Interviewer: The target is a cupin type-2 domain-containing protein: MRVTPPLPRMRTVRLDDLDSRMGPAARSLPLTDALGLSDAAMNVYELAPGDSFSYGFHAHAAQEEVFYVLAGTVTFRTLDGDVAVSAGELARFGPGEFQRGVNEGDERVRALAVGAPQDAGDTETLRECPDCGGETTQEITLADARDEIHTVCESCGTITGRFD

The starting design is a 78-residue minibinder: LSKKDEEHLRKIETMLNFFHQLSPEDQEELVKVVIEWLGIEDEELKEKVREVFEKYAENKHFPISEIIRFFRSILENR

The predicted pose of the binder on its target:
């Protein structure tokens, strides 16, 4: 005999059941849809030595973002210098703050990232442009051959990254 | 699936990862690339692919893995 249950109010997910997104991290496990979140975005990351959370130094126009480092140490590059964030520590970046987290150590990093509101708004990405000699705003484009993604310096048009 | 088909799916996954940062024109070109690479000639199936892209455009957090599984199923059933 089955009692009619109330509508589900909670949801669980096993990280091992999720597919990793492609990216600069060894694993990027998107939780936002898996948990049915309505107000926030969530990811679990694993960074091998040398990996990063993002392809470039970036800022989100609308979203604050919090990183909780569970294992290892992340170096966050900011406009005010680098900040190391180790296991048991958290870092918060507000809307419009540029940041890039990189594993510059020898141990694997595990981290939980939370962003709110869920929609980050416009994202500005800075990358080194060899022709301009510094970091410049990038345009993300589909290559003319339509077979890969390019990051292109908005100042001079040099291709600064290719992703296939 | 052939090695070429697997290569196309991998490249599509990369392009989806950047989709929301692409211009509207490049987003439209990506839809055309997918239809071309998957060899889709059936108009109803083309419309389903466009609907998937519309859903993804509206929900940045829609799982890319589900989109790729759908595209893989198209290749497996042609």
């Amino acid at each position: 005999m089955r009692v009619t249950p109330p509508l589900p109010r909670m949801r669980t997910v096993r990280l091992d059941d999720l597919d990793s997104r492609m990216g600069p991290a060894a694993r990027s496990l998107p939780l936002t849809d898996a948990l049915g979140l309505s107000d926030a975005a969530m990811n679990v990351y694993e960074l091998a030595p040398g990996d990063s959370f993002s392809y470039g130094f970036h800022a989100h126009a609308a979203q604050e973002e919090v990183f909780y480092v569970l294992a290892g140490t992340v170096t966050f590059r900011t406009l005010d210098g680098d900040v190391a964030v180790s296991a048991g520590e958290l870092a918060r970046f507000g809307p419009g703050e540029f940041q890039r987290g990189v594993n510059e150590g020898d141990e694997r990093v595990r981290a939980l990232a939370v962003g709110a509101p869920q929609d980050a708004g416009d994202t500005e990405t800075l990358r080194e442009c060899p022709d301009c000699g510094g970091e410049t705003t990038q345009e993300i484009t589909l290559a003319d051959a339509r077979d890969e993604i390019h990051t292109v310096c908005e100042s001079c048009g040099t291709i600064t990254g290719r992703f296939d | 699936l052939s090695k070429k088909d697997e290569e196309h799916l991998r490249k599509i996954e990369t392009m989806l990862n950047f989709f929301h940062q692409l211009s509207p024109e490049d987003q439209e070109e990506l839809v055309k690339v997918v239809i071309e690479w998957l060899g889709i000639e059936d108009e109803e199936l083309k419309e389903k692919v466009r609907e998937v892209f519309e859903k993804y455009a509206e929900n940045k957090h829609f799982p890319i893995s589900e989109i790729i599984r759908f595209f893989r199923s198209i290749l497996e059933n042609r």

How does it sit?

Designer: Its first helix and the following loop lie across the target's Tyr55, Ile140, Leu142, Ile149 and Phe163. Its second helix meets the target's Arg146 and Asp147, while its fourth helix and the preceding loop reach the target's Asp19, Arg21, Thr32 and Gln118. All structures and outcomes here are computed, so statements about binding reflect predicted interface quality, untested by experiment.

Interviewer: Each step edits the working design, the best binder so far. What about lysine in place of Arg10 and alanine in place of Lys11?

Designer: Both original residues, in the first helix, touch the target's Asp164, Arg10 through a salt bridge and a backbone hydrogen bond. Computed binding stays about level, and the edits are not kept. The replacements only graze Asp164, suggesting those contacts are dispensable.

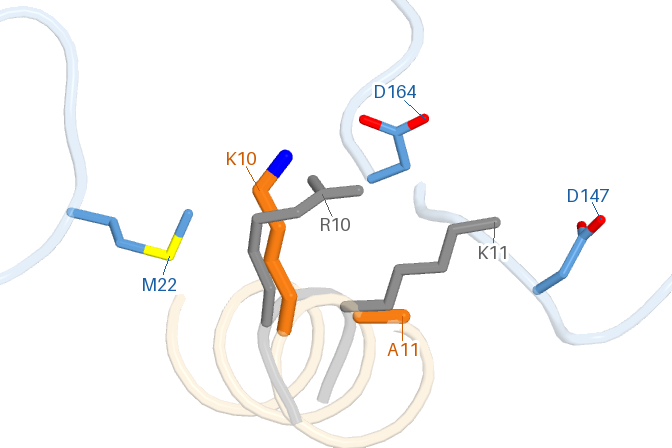
Lysine in place of Arg10 and alanine in place of Lys11, with old side chains gray, new ones orange, and the target's Met22, Asp147 and Asp164 blue. Each close-up shows one of several predicted models, with close polar atoms joined by dashes; the text follows the consensus of the predictions, so the two can differ.

Interviewer: And valine in place of Phe18, with methionine in place of Asp26?

Designer: Phe18, in the first helix, nestles among the target's Tyr55, Ile140, Ile149 and Phe163. Asp26, in the second, hydrogen-bonds to the target's Leu142 backbone. The modelled interface deteriorates sharply. Valine meets the target's Thr141, Leu142 and Ile149 but misses the aromatic rings, and methionine finds no lasting contact. Either loss could be responsible.

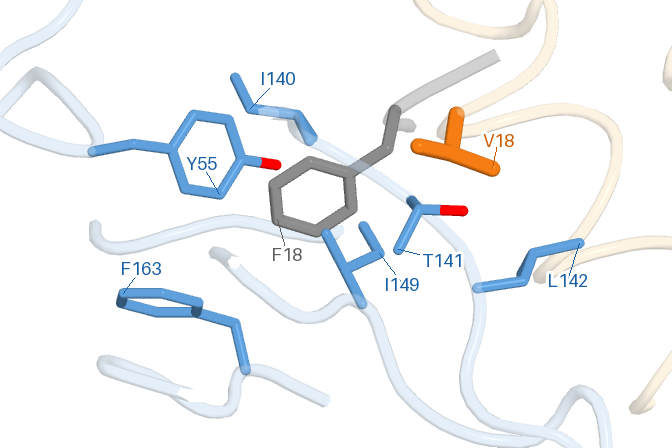
Valine in place of Phe18, near the target's Tyr55, Leu142, Ile149 and Phe163.

Interviewer: What does tyrosine in place of Met15 do?

Designer: This first-helix methionine rests against the target's Leu142, Asp147 and Ile149. The edit is expected to reduce affinity. Tyrosine adds hydrogen bonds to the target's backbone from Arg146 to Glu148, but the binder loses its Trp37 contact and Arg10 salt bridge. The rigid ring may unsettle its neighbours.

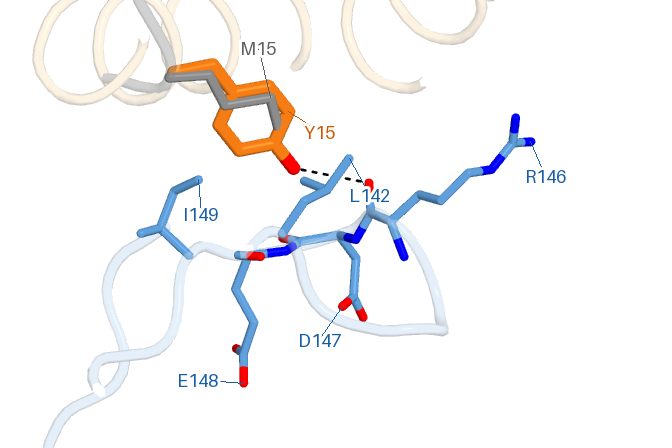
Tyrosine in place of Met15, beside the target's Leu142 and Arg146 through Ile149.

Interviewer: How about aspartate in place of Val33?

Designer: Val33, in the second helix, leans on the target's Arg146. The variant comes out far behind in the prediction, although aspartate keeps that contact and adds a salt bridge. Perhaps stripping water from the carboxylate costs more than the pairing returns.

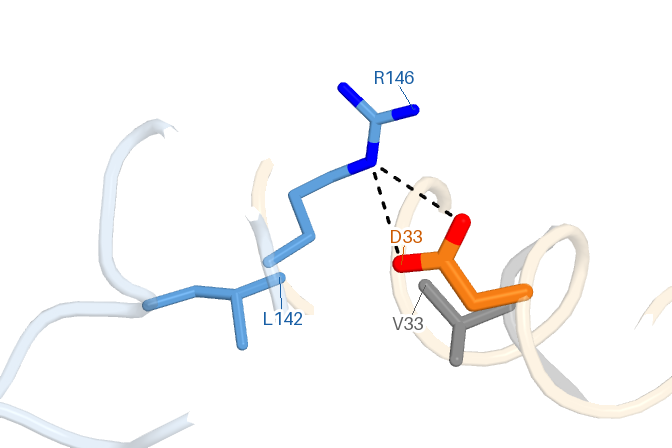
Aspartate in place of Val33, with the target's Leu142 and Arg146.

Interviewer: And glutamate in place of Val33, with isoleucine in place of Glu13?

Designer: Val33 again starts against the target's Arg146, and the first helix's Glu13 against the target's Met22. Computed binding goes down. The new glutamate forms a salt bridge with Arg146, isoleucine hardly reaches Met22, and the binder's Arg10 and Trp37 lose contacts. That fits a cost for acids at position 33, though the edits cannot be separated.

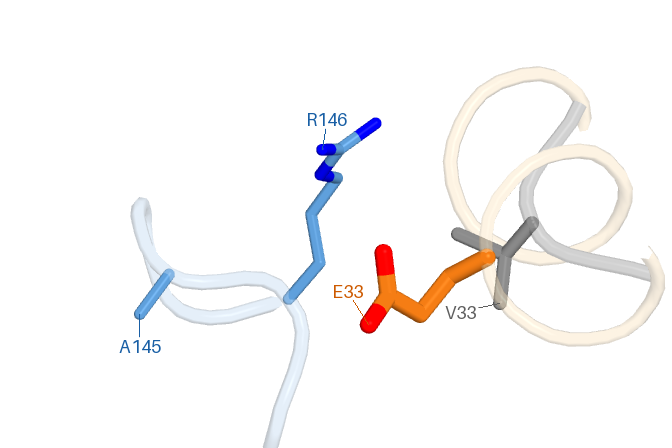
Glutamate in place of Val33, by the target's Ala145 and Arg146.

Interviewer: What happens with tryptophan in place of Met15 and tyrosine in place of Gln21?

Designer: Met15 lies against the target's Leu142, Asp147 and Ile149, and Gln21, further along the helix, touches the target's Ile140. This is expected to be a much weaker binder. Both rings keep those partners, with tryptophan adding the target's Arg146 and tyrosine its Thr123. Yet the binder's Arg10, Asn17 and Trp37 lose interactions, possibly because the bulk shifts the fit.

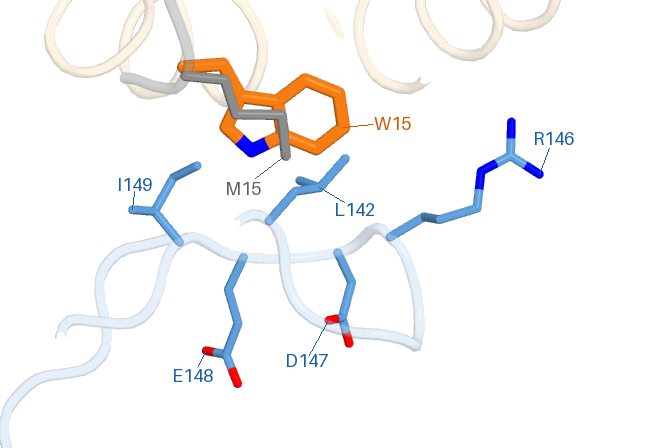
Tryptophan in place of Met15, among the target's Leu142, Arg146, Asp147 and Ile149.

Interviewer: What about arginine in place of Lys60?

Designer: This loop lysine has no stable partner on the target. Computed binding is essentially unchanged, so lysine stays. Arginine only brushes the target's loop from Asp119 to Gly121, probably too lightly to matter.

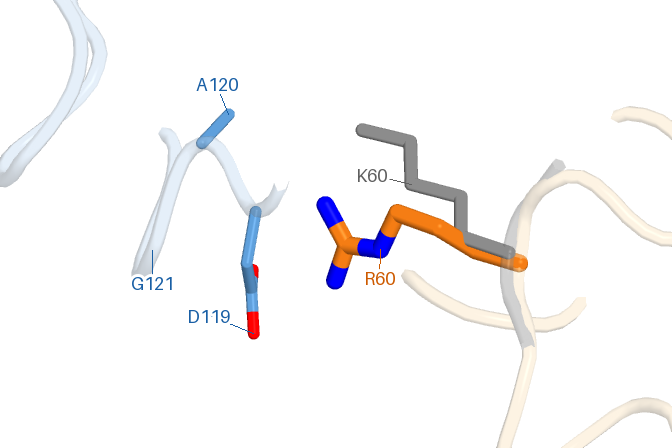
Arginine in place of Lys60, near the target's Asp119, Ala120 and Gly121.

Interviewer: And isoleucine in place of Phe18?

Designer: That replaces the ring lying against the target's Tyr55, Ile140, Ile149 and Phe163. Computed binding goes down steeply. No reliable pose emerges, so new contacts cannot be described. Hydrophobicity alone appears insufficient, and a flat ring's shape and reach may matter.

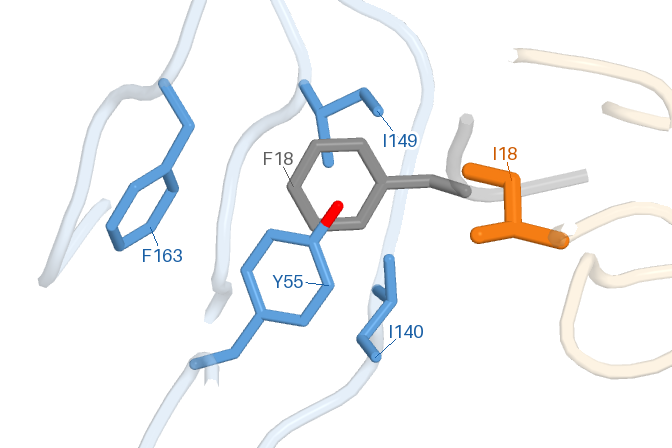
Isoleucine in place of Phe18, with the target's Tyr55, Ile140, Ile149 and Phe163.

Interviewer: The next step has proline in place of Glu13 and valine in place of Ile64. How does it fare?

Designer: Glu13 touches the target's Met22, and Ile64, in the fourth helix, touches the target's Arg21. The pair comes out behind in the prediction. Both contacts survive, and the binder's Lys11 gains a salt bridge, but its Arg10 and Asn17 lose hydrogen bonds. Proline may distort the first helix, although valine could contribute too.

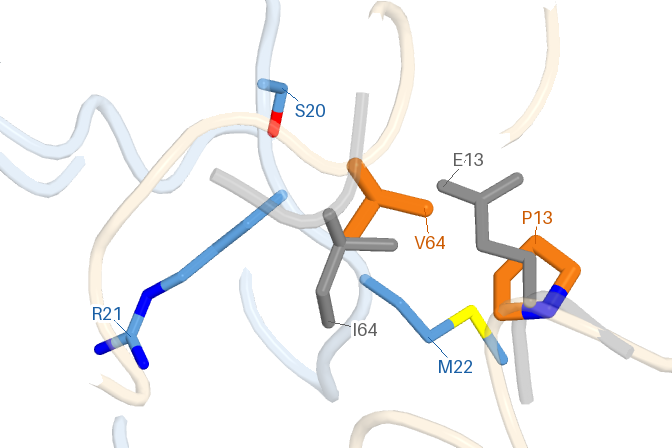
Proline in place of Glu13 and valine in place of Ile64, beside the target's Ser20, Arg21 and Met22.

Interviewer: What does tyrosine in place of Lys11 do?

Designer: Lys11 sits against the target's Asp164. The modelled interface deteriorates. Tyrosine touches the same residue, so the contacts offer no clear explanation.

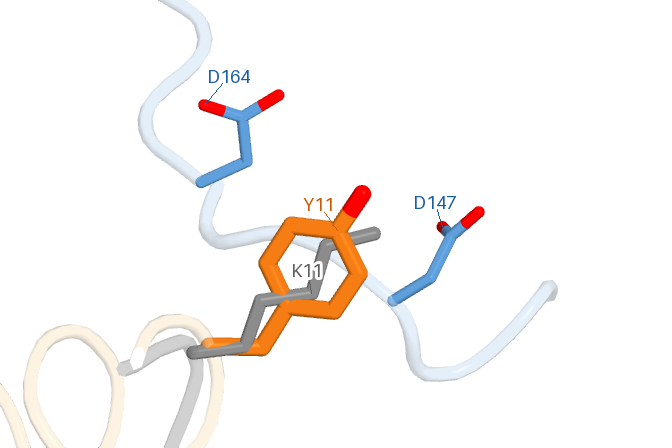
Tyrosine in place of Lys11, near the target's Asp147 and Asp164.

Interviewer: How about methionine in place of Leu1 and asparagine in place of His61?

Designer: Leu1, at the binder's tip, has no steady partner. The loop residue His61 lies against the target's Thr32 and Gln118, hydrogen-bonding to the latter's backbone. The edits are expected to reduce affinity. Methionine stays unengaged, and asparagine only skims the target. The binder's Asn59 gains a hydrogen bond while its Asn17 and Pro63 lose contacts. Losing the histidine's hold seems the likelier cause.

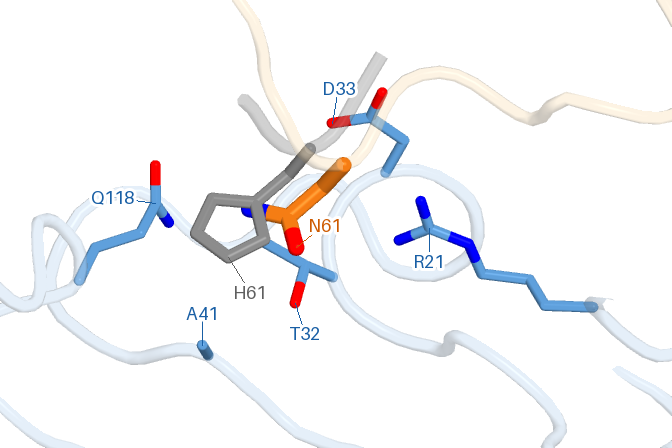
Asparagine in place of His61, with the target's Arg21, Thr32, Asp33 and Gln118.

Interviewer: And leucine in place of Asp26, with lysine in place of Trp37?

Designer: From the second helix, Asp26 bonds to the target's Leu142 backbone and Trp37 rests on the target's Asp147. This is expected to be a weaker binder. Leucine touches the target's Thr141 but its side chain cannot hydrogen-bond, and lysine scarcely reaches Asp147 despite the opposite charge. Either edit might loosen this helix's grip.

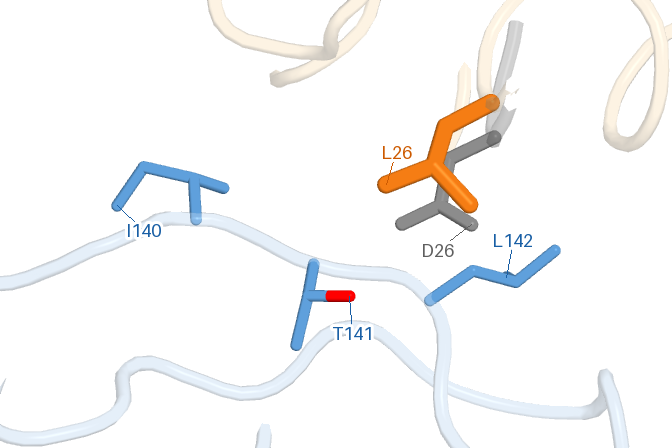
Leucine in place of Asp26, by the target's Ile140, Thr141 and Leu142.

Interviewer: What about histidine in place of Phe18?

Designer: Phe18 occupies the hydrophobic patch around the target's Tyr55 and Phe163. The variant comes out far behind in the prediction and cannot be placed with confidence. Histidine is aromatic, but probably too small and polar for this site.

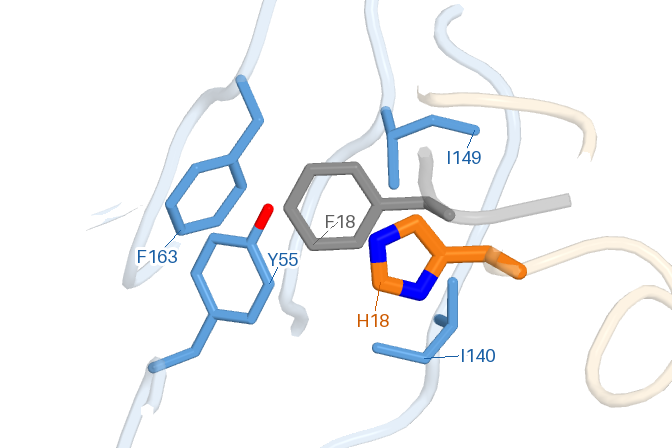
Histidine in place of Phe18, with the target's Tyr55, Ile140, Ile149 and Phe163.

Interviewer: And leucine in place of Met15, with tryptophan in place of Leu30?

Designer: Met15 spans the target's Leu142, Asp147 and Ile149, while the second helix's Leu30 just grazes Leu142. The modelled interface deteriorates greatly. The new leucine retains only Ile149, and tryptophan now lies on Leu142. Methionine's flexible reach may be hard to replace, or tryptophan may crowd the site.

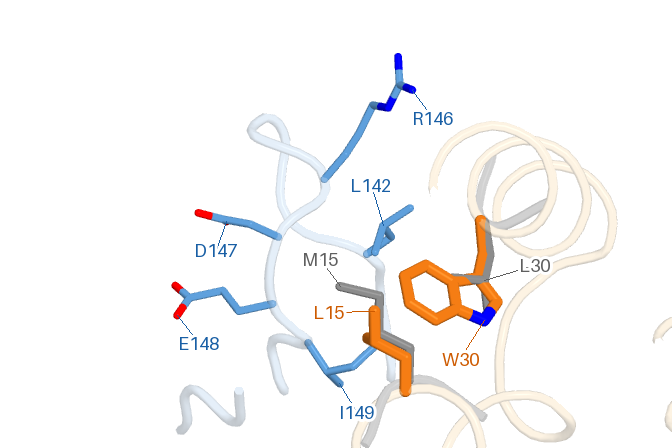
Leucine in place of Met15 and tryptophan in place of Leu30, near the target's Leu142, Asp147 and Ile149.

Interviewer: What happens with valine in place of Thr14 and aspartate in place of Lys60?

Designer: Thr14, in the first helix, touches the target's Phe163 and Asp164 and hydrogen-bonds to the latter's backbone. Lys60 has no regular contact. Computed binding goes down, so the working design is still the starting one. Valine keeps the packing without the hydrogen bond, the binder's Arg10 loses its salt bridge, and aspartate finds no partner. The lost bonds or the reversed charge could be responsible.

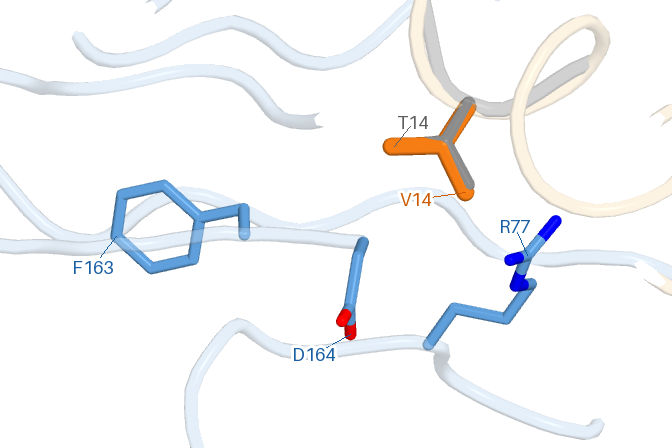
Valine in place of Thr14, with the old binder overlaid on the new pose, near the target's Arg77, Phe163 and Asp164.

Interviewer: How about arginine in place of Gln21 and glutamine in place of Glu29?

Designer: Gln21 touches the target's Ile140, and the second helix's Glu29 forms a salt bridge with the target's Arg146. The modelled interface improves, and both edits enter the working design. The new arginine keeps Ile140 and hydrogen-bonds to the target's Thr125 and the backbone of its Thr123. Glutamine lies against Arg146 with a hydrogen bond, and the binder's Asn17 gains a backbone hydrogen bond. Arginine's long stem and polar tip plausibly suit this edge of the patch, but neither edit is tested alone.

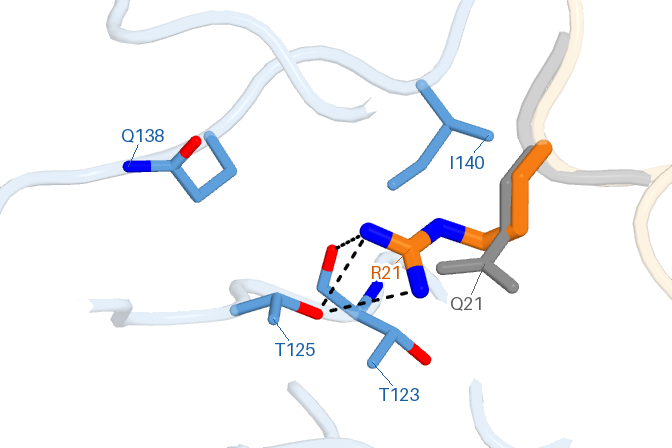
Arginine in place of Gln21, beside the target's Thr123, Thr125, Gln138 and Ile140.

Interviewer: And methionine in place of Thr14?

Designer: Thr14 still touches the target's Phe163 and bonds to its Asp164 backbone. The edit is expected to enhance affinity and is carried forward. Methionine touches both residues and extends to the target's Met22 and Tyr55. That wider hydrophobic contact probably outweighs losing both threonine's hydrogen bond and the one the binder's Asn17 has just gained.

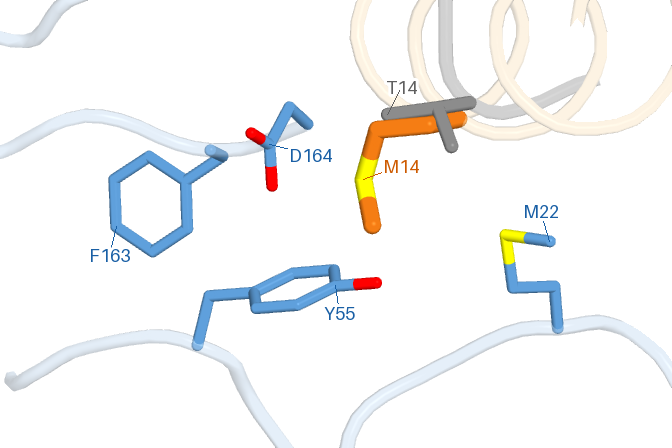
Methionine in place of Thr14, among the target's Met22, Tyr55, Phe163 and Asp164.

Interviewer: What does histidine in place of Lys60 do?

Designer: In the current working design, Lys60 forms a salt bridge with the target's Asp119. Computed binding holds about steady, and lysine stays. Histidine makes only glancing contact with Asp119, so the bridge seems to add little.

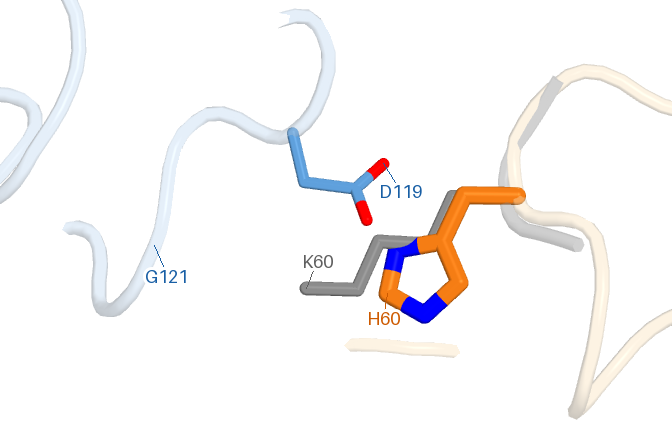
Histidine in place of Lys60, near the target's Asp119 and Gly121.

Interviewer: Which design is best overall?

Designer: The one with methionine in place of Thr14, arginine in place of Gln21 and glutamine in place of Glu29. It is expected to be a much stronger binder than the start, and its interface is predicted with confidence: LSKKDEEHLRKIEMMLNFFHRLSPEDQEQLVKVVIEWLGIEDEELKEKVREVFEKYAENKHFPISEIIRFFRSILENR

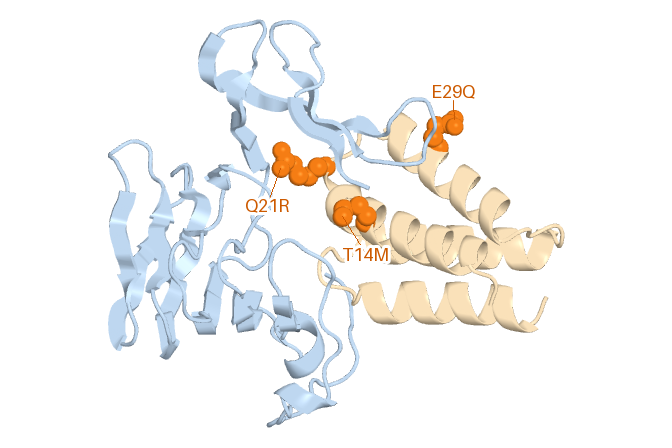
The final complex, with the target pale blue, the binder pale orange and the side chains that differ from the start as orange spheres.

Interviewer: So what does this target want from a binder?

Designer: The predictions favor a hydrophobic face on the binder's first helix. That means phenylalanine at 18 against the target's Tyr55, Ile140, Ile149 and Phe163, flanked by flexible methionines at 14 and 15. At the rim, they favor arginine at 21 together with glutamine at 29, reaching the target's Thr123, Thr125 and Arg146. They also support keeping the binder's Asp26 and His61 for their bonds to the target's backbone, and Trp37 for packing, though that evidence comes from paired edits.

They disfavor branched or polar replacements at 18, bulky rings at 15, tyrosine at 11, and acids in place of the small, nonpolar Val33. Salt bridges from binder positions 10 and 60 look optional, and extra polar bonds are no guarantee of better computed binding. Above all, the predictions favor side chains shaped to fit the target's hydrophobic patch.